# Substitutions in a minibinder against a TerB family protein

The target is a bacterial TerB family tellurite resistance protein.

Target sequence: MPPLSELGKFKRLAELFVLAMKVNLTITHEQHQMAIYCLTEYGLSEHQAESFLNSGFEKLERGLIRNPELVMQAVADAFRPRDHGYILSQIQAILETQPITEEVQKFFDRCCEYLYHEM

Starting binder sequence: NILREWIEEILERRRGLRLLFEAVNDFLEDSKPSRPDKKAARKILRELFKINRELNKALRVLIALAAEEEEEDDDDDDDD

Every structure and outcome described here is computed, and nothing said about binding has been measured.

## Contacts around target Y37 and A93

The first mutant is R4K+N56S. In the starting binder, R4 on helix 1 forms a salt bridge with target E46, and N56 on helix 2 rests against target A93. The mutant ranks higher than the start, and both substitutions are carried forward. K4 only grazes target Y37 and E46, S56 stays against A93, and binder R15 gains a contact with target E41. The salt bridge thus seems dispensable, and the smaller serine may fit better beside A93, but neither substitution can be credited alone.

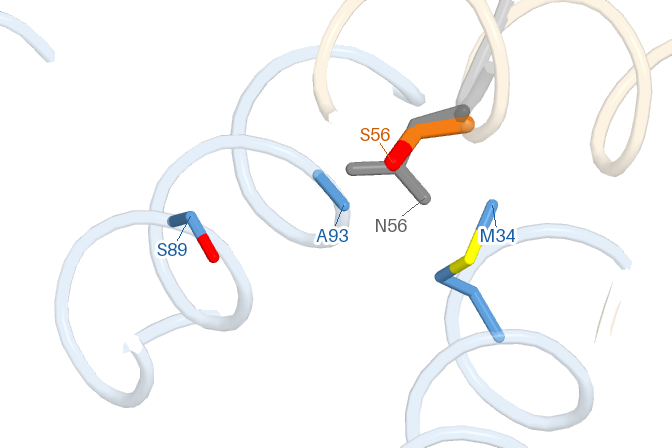
N56S beside target M34, S89 and A93, with the old side chain in gray, the new one in orange and target residues in blue. The close-ups each come from a single predicted structure, whose polar contacts are dashed; some don't hold up in repeat predictions, and the text doesn't count them.

R46Y+I63N alters two positions on helix 2. Binder R46 has only marginal contact with target M119, whereas I63 sits among target E30, Q33, M34 and Y37. This mutant ranks far lower than the best design so far and is dropped. The prediction cannot place it reliably on the target. A polar amide is probably a poor replacement for isoleucine against methionine and tyrosine, although R46Y may contribute.

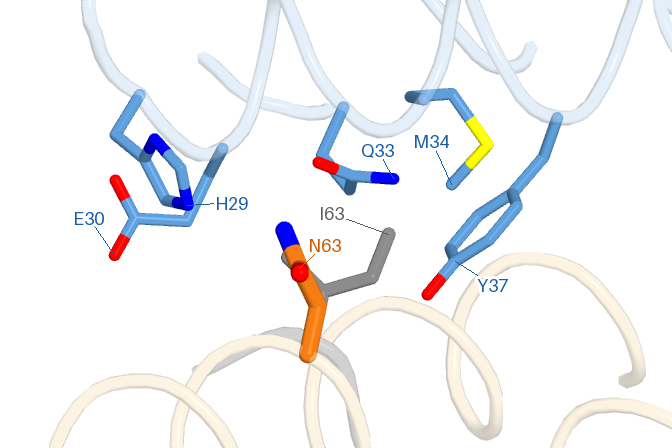
I63N with target H29, E30, Q33, M34 and Y37.

I63F replaces the same isoleucine, in contact with target E30, Q33, M34 and Y37, with an aromatic residue. The result ranks far lower, so I63 stays. F63 reaches the same target residues and binder R14 gains a hydrogen bond to target Y86, but binder L59 loses target Y37 and binder R15 loses target E41. Hydrophobicity alone appears insufficient here, and the larger ring may disturb the fit of both helices.

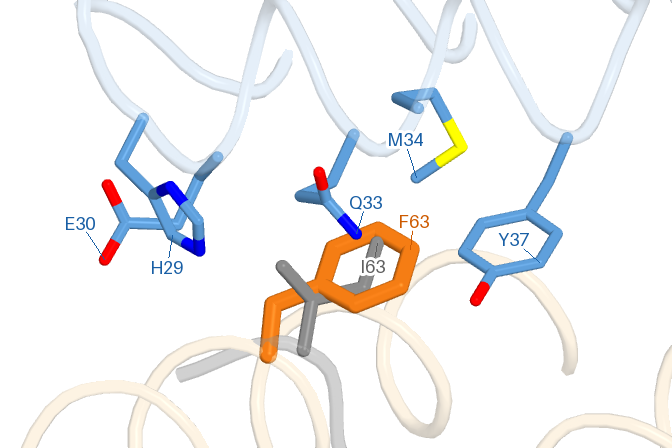
I63F among target H29, E30, Q33, M34 and Y37.

## Target P81 to S89 and the binder's periphery

E29L changes a helix 1 glutamate that lies at the very edge of contact with target P81 and R82. It ranks higher and becomes the best design so far. L29 settles against target P81, R82 and Y116. The likely benefit is nonpolar contact, since a proline ring, an aromatic ring and the aliphatic stem of an arginine all offer surface that leucine can cover.

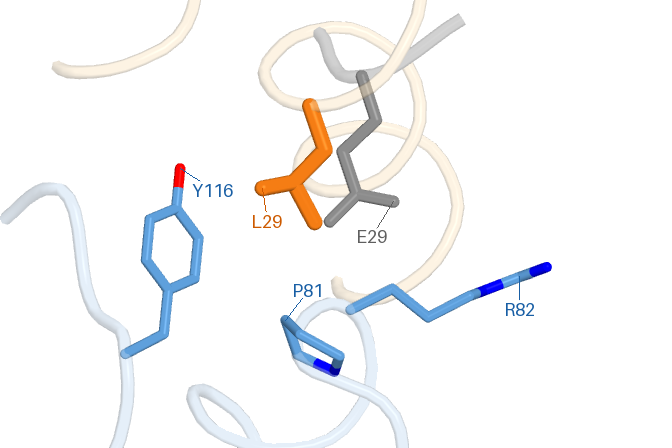
E29L next to target P81, R82 and Y116.

N25A+N52H replaces two binder asparagines: N25 lies against target R82 and Y116, and N52 touches and hydrogen bonds to target S89. The pair ranks higher, and both substitutions are kept. A25 retains the R82 contact, while H52 lies against target Y86 and S89 and hydrogen bonds to Y86. Binder F21 gains target S89 and binder A64 gains target E30, although binder D26 and L29 lose their packing against R82, and L29 also leaves Y116. Histidine may help by spanning both Y86 and S89, but its effect cannot be separated from that of the alanine.

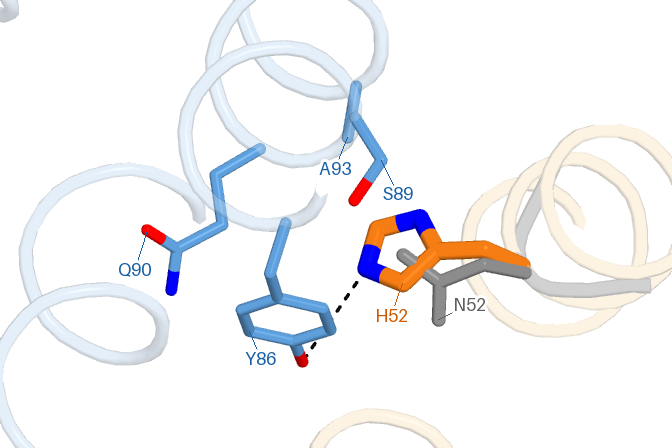
N52H with target Y86, S89, Q90 and A93.

In R18K+E22L, both substitutions fall on helix 1. Binder R18 lies against target Y42 and Y86. Binder E22 touches target R82 and forms a salt bridge with it, while sitting near the like charge of target D83. The mutant ranks far lower and is discarded. No dependable bound arrangement is predicted. Loss of the salt bridge is the more plausible cause, because lysine preserves the charge at position 18, though this pair alone cannot establish that.

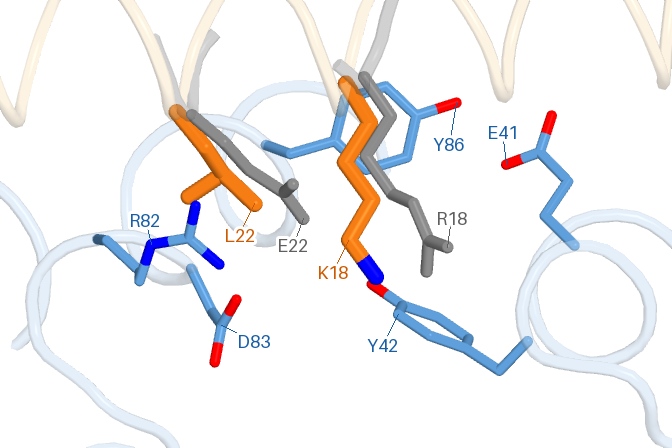
R18K+E22L superposed on the earlier design's pose, with target E41, Y42, R82, D83 and Y86.

N1S alters the binder's N-terminal residue, which has no consistent contact with the target. It ranks about the same as the best design so far and is not adopted. Serine finds no stable partner either, as expected for a position outside the interface.

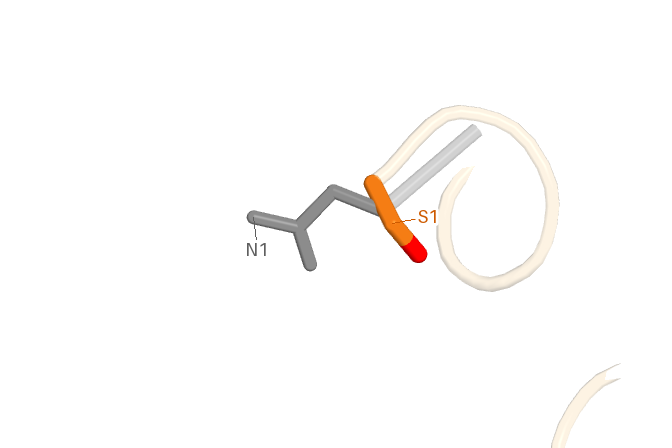
N1S, with no target residue near enough to be drawn.

A64K puts a positive charge on helix 2, where alanine rests against target E30. The ranking is essentially unchanged, and A64 is retained. K64 only brushes E30 and forms no salt bridge, while binder L29, R42 and L45 gain contacts with target Y116, E118 and M119, respectively. A flexible lysine at the rim may remain solvated, so placing it near an opposite charge does not ensure pairing.

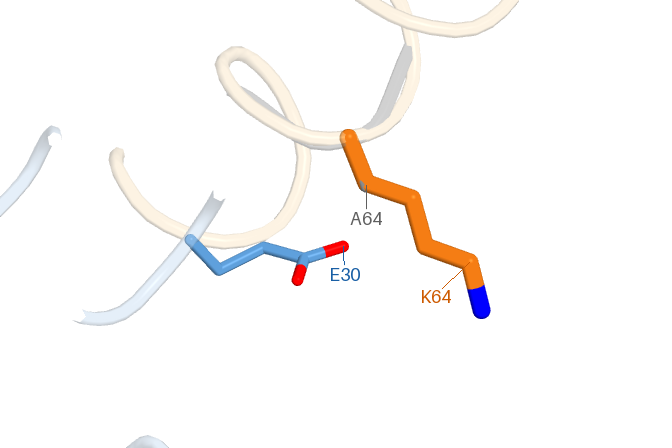
A64K beside target E30.

R18K+D77G combines a substitution at binder R18, which contacts target Y42 and Y86, with one in the binder's acidic C-terminal stretch, where D77 has no regular partner. This mutant ranks level with the best design so far and is set aside. K18 keeps both tyrosine contacts, and G77 does not engage the target. Lysine apparently supplies the same long, positively charged side chain that suits these aromatic rings.

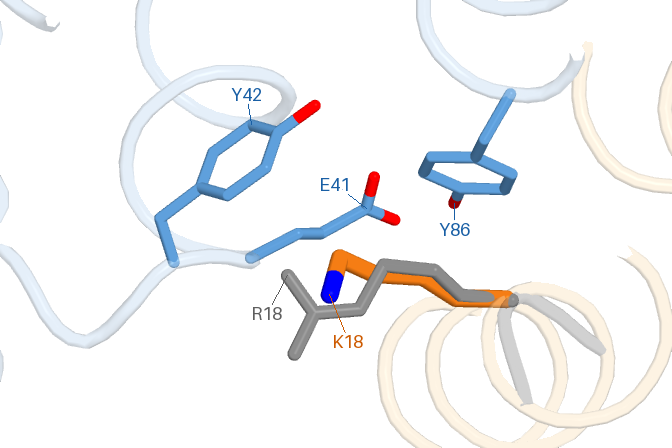
R18K with target E41, Y42 and Y86.

G16V+E22L replaces binder G16, which makes no lasting target contact, and binder E22, the salt bridge partner of target R82. It ranks far lower, and neither substitution is kept. The binder's position on the target becomes uncertain. E22L is shared with the similarly affected R18K+E22L, which points to the glutamate, although an effect of valine is not excluded.

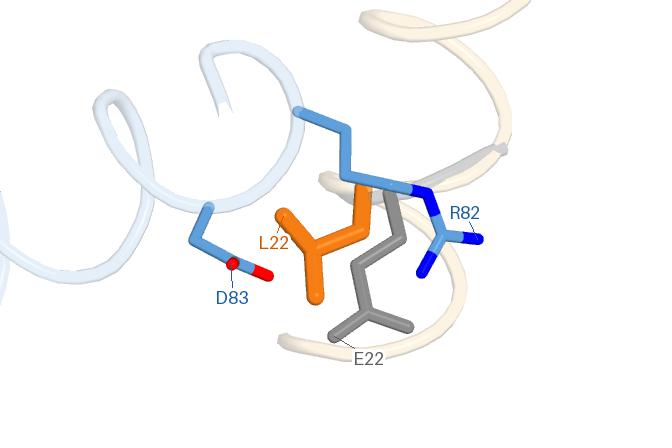
E22L overlaid on the earlier design's pose, with target R82 and D83.

F49G+L59K changes two hydrophobic residues on helix 2. Binder F49 covers target G85, L88 and S89, and binder L59 lies against target M34 and Y37. Ranking far lower, the mutant is rejected. It has no well-defined placement on the target. Glycine removes a large ring and tends to destabilize helices, while lysine brings a charge to a largely nonpolar patch, so either substitution or both could be responsible.

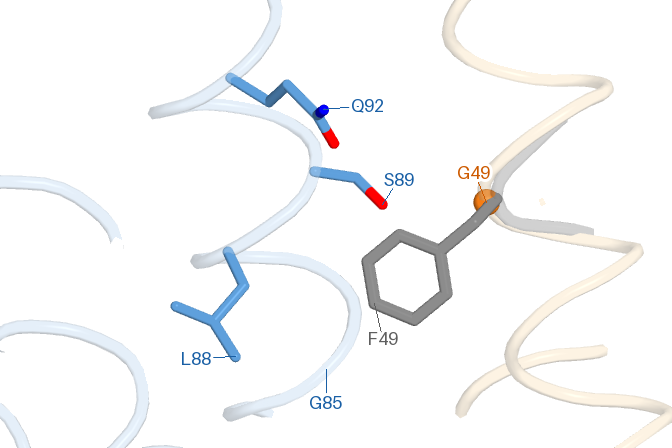
F49G with target G85, L88, S89 and Q92.

E22L on its own removes the binder carboxylate that pairs with target R82 and lies near target D83. The single mutant ranks far lower, and E22 remains. Again the prediction settles on no trustworthy complex, so this substitution is enough to account for both double mutants that contain it. Pairing with R82 seems to outweigh any repulsion from D83, and leucine is poorly matched to these charged neighbors.

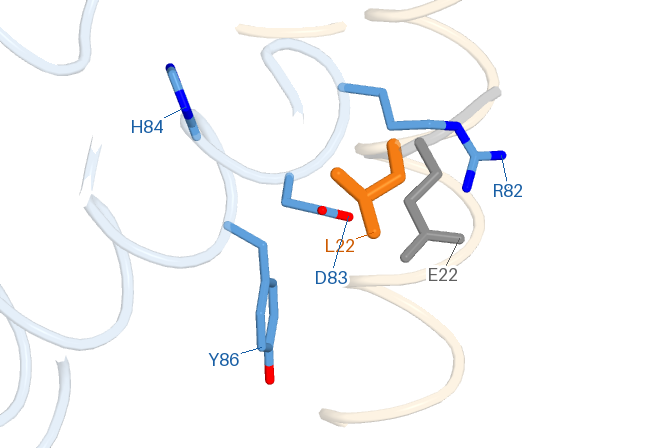
E22L superposed on the earlier design's pose, with target R82, D83, H84 and Y86.

R18K alone exchanges the binder arginine that lies against target Y42 and Y86. Its rank is about equal to that of the best design so far, which keeps R18. Lysine contacts the same tyrosines, suggesting that the guanidinium group is unnecessary and that the drop in R18K+E22L comes from position 22.

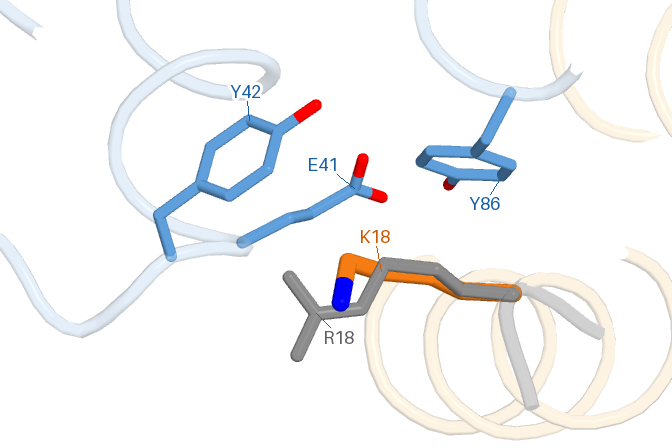
R18K beside target E41, Y42 and Y86.

R13A+R18K pairs that exchange at the target tyrosines with replacement of binder R13, which has no persistent target contact. The ranking hardly moves, and the mutant is not carried forward. A13 stays out of the interface, and K18 again meets Y42 and Y86. The charge at position 13 appears to add little to predicted binding.

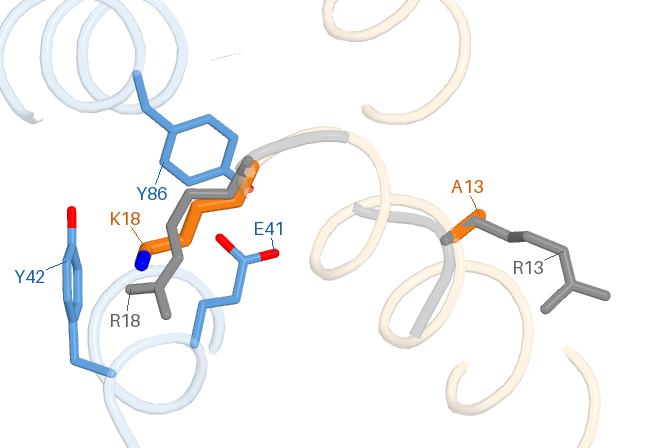
R13A+R18K with target E41, Y42 and Y86.

## The edge at target M119

L28I moves the branch point of a helix 1 side chain that touches target M119. The mutant ranks about the same, so L28 is retained. I28 also touches M119, and contacts appear between binder D26 and target R82 and between binder F49 and target Y116. The target's terminal methionine seems to accept either aliphatic shape, and the added contacts bring no evident advantage.

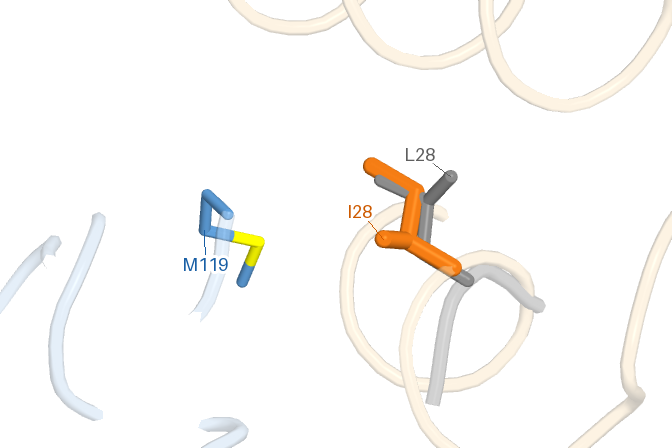
L28I beside target M119.

L28I+L48A makes the same substitution next to target M119 and also shortens binder L48, a helix 2 residue without a regular target partner. There is no appreciable change in rank, and neither is adopted. Here I28 merely skims target E118 and M119, and A48 remains outside the interface. Close contact at position 28 therefore seems to matter little.

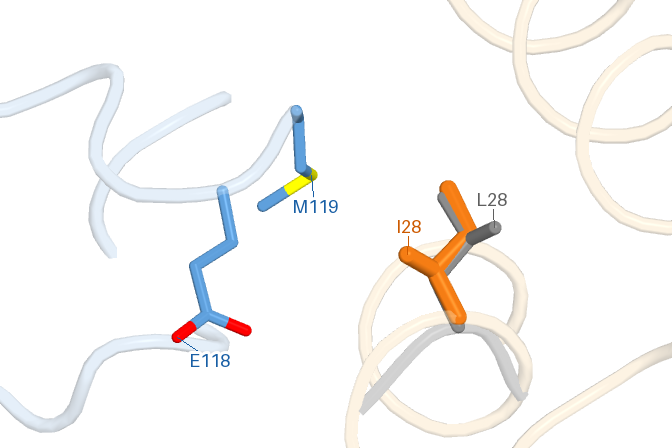
L28I with target E118 and M119.

## Between target E41 and Y86

R14Q neutralizes a helix 1 arginine that lies against target E41, forms a salt bridge with it, and makes a backbone hydrogen bond to target Y86. It ranks on a par with the best design so far and is not kept. Q14 loses the E41 interactions but preserves the backbone bond. Binder H52 gains a hydrogen bond to target S89 and a contact with target Q90, while binder S56 loses target A93. Either the salt bridge contributes little or these adjustments offset its loss.

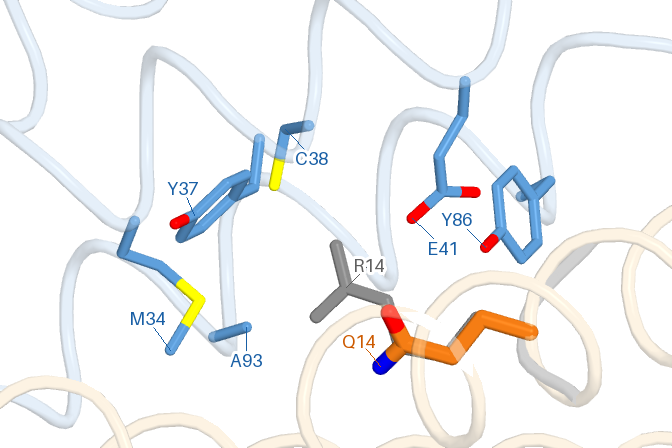
R14Q with target M34, Y37, C38, E41, Y86 and A93.

R14G+K38R removes the binder side chain paired with target E41 and replaces binder K38, which is only just in reach of target M119. This mutant also ranks about the same and is set aside. G14 keeps the backbone bond to target Y86, and R38 now rests on M119. Binder H52 and S56 change contacts as in R14Q, binder D26 closes on target R82, and binder I63 and A64 lose target E30. The side chain at position 14 again looks dispensable, although compensation by R38 is possible.

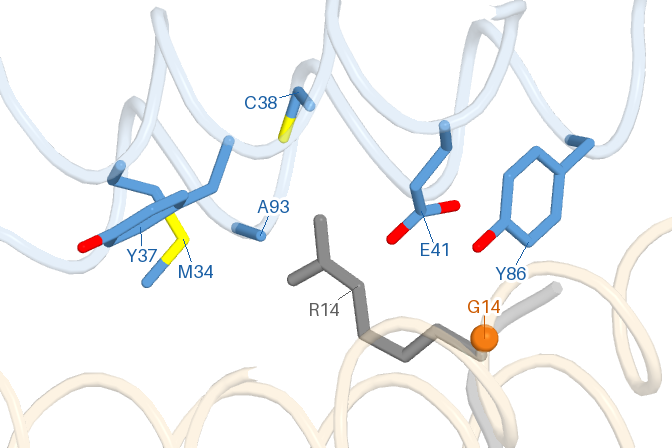
R14G among target M34, Y37, C38, E41, Y86 and A93.

R14L+H52Y alters two binder neighbors of target Y86. R14 bonds to it through the backbone and pairs with target E41, while H52 hydrogen bonds to Y86 and lies against it and target S89. The mutant ranks lower and is dropped. L14 keeps the backbone bond and touches E41 without a salt bridge. Y52 contacts target Y86, S89 and Q90, but its hydrogen bond goes to E41. Binder S56 loses target A93, while binder D26 and L29 gain contacts with target R82 and Y116, respectively. Since position 14 tolerates glutamine and glycine, the bulkier tyrosine is the likelier cause, but leucine against a carboxylate may also carry a cost.

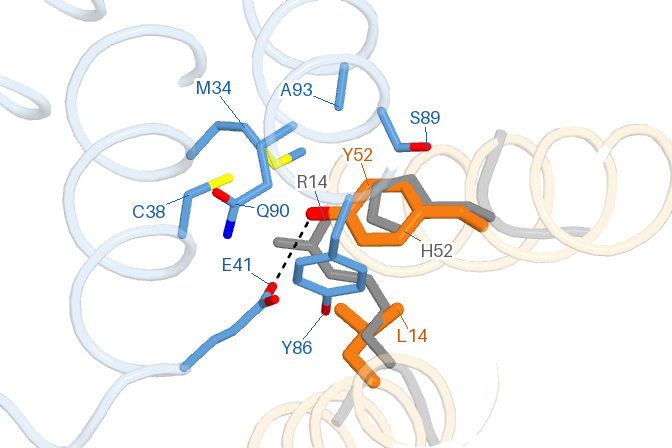
R14L+H52Y with target M34, C38, E41, Y86, S89, Q90 and A93.

## The interface as a whole

The best design overall is R4K+N25A+E29L+N52H+N56S. It ranks far higher than the starting design, and its interface is predicted with confidence.

Final binder sequence: NILKEWIEEILERRRGLRLLFEAVADFLLDSKPSRPDKKAARKILRELFKIHRELSKALRVLIALAAEEEEEDDDDDDDD

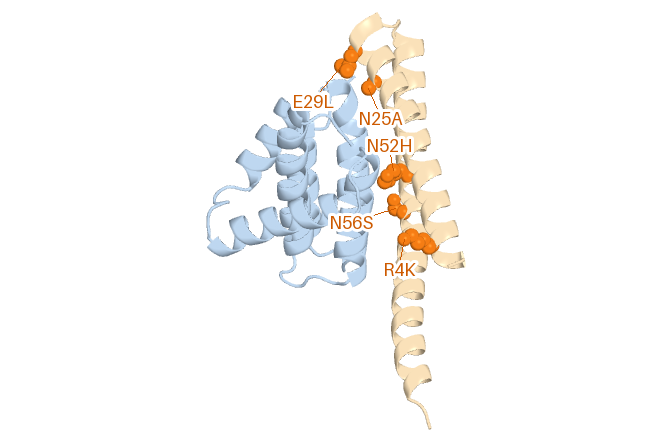
The whole final complex, with the target in pale blue, the binder in pale orange and side chains that differ from the start as orange spheres.

The predictions favor a binder that combines a specific charge pair with closely fitted nonpolar contacts. The clearest preferences, each supported by a single substitution, are glutamate at binder position 22 opposite target R82, a compact aliphatic residue such as isoleucine at 63 against target M34 and Y37, and leucine over glutamate at 29 beside target P81. An aromatic ring at 49 over target G85, L88 and S89 and a leucine at 59 against M34 and Y37 also appear worth keeping, although they are tested only together. Histidine at 52, next to target Y86 and S89, is favored jointly with alanine at 25, and serine at 56 jointly with lysine at 4.

Binder I7 and L11 against target Y37, F21 against target G85, Y86 and S89, and the salt bridges from binder D26 to target R82 and binder R53 to target E96 also belong to the modelled interface, but their importance is untested. Binder position 18 accepts arginine or lysine, 28 accepts leucine or isoleucine, and 14 can do without its charge.

The predictions disfavor leucine in place of the acid at 22 and phenylalanine at 63. With less certainty, because the evidence comes from paired substitutions, they also argue against a polar residue at 63, glycine at 49, a positive charge at 59 and tyrosine at 52.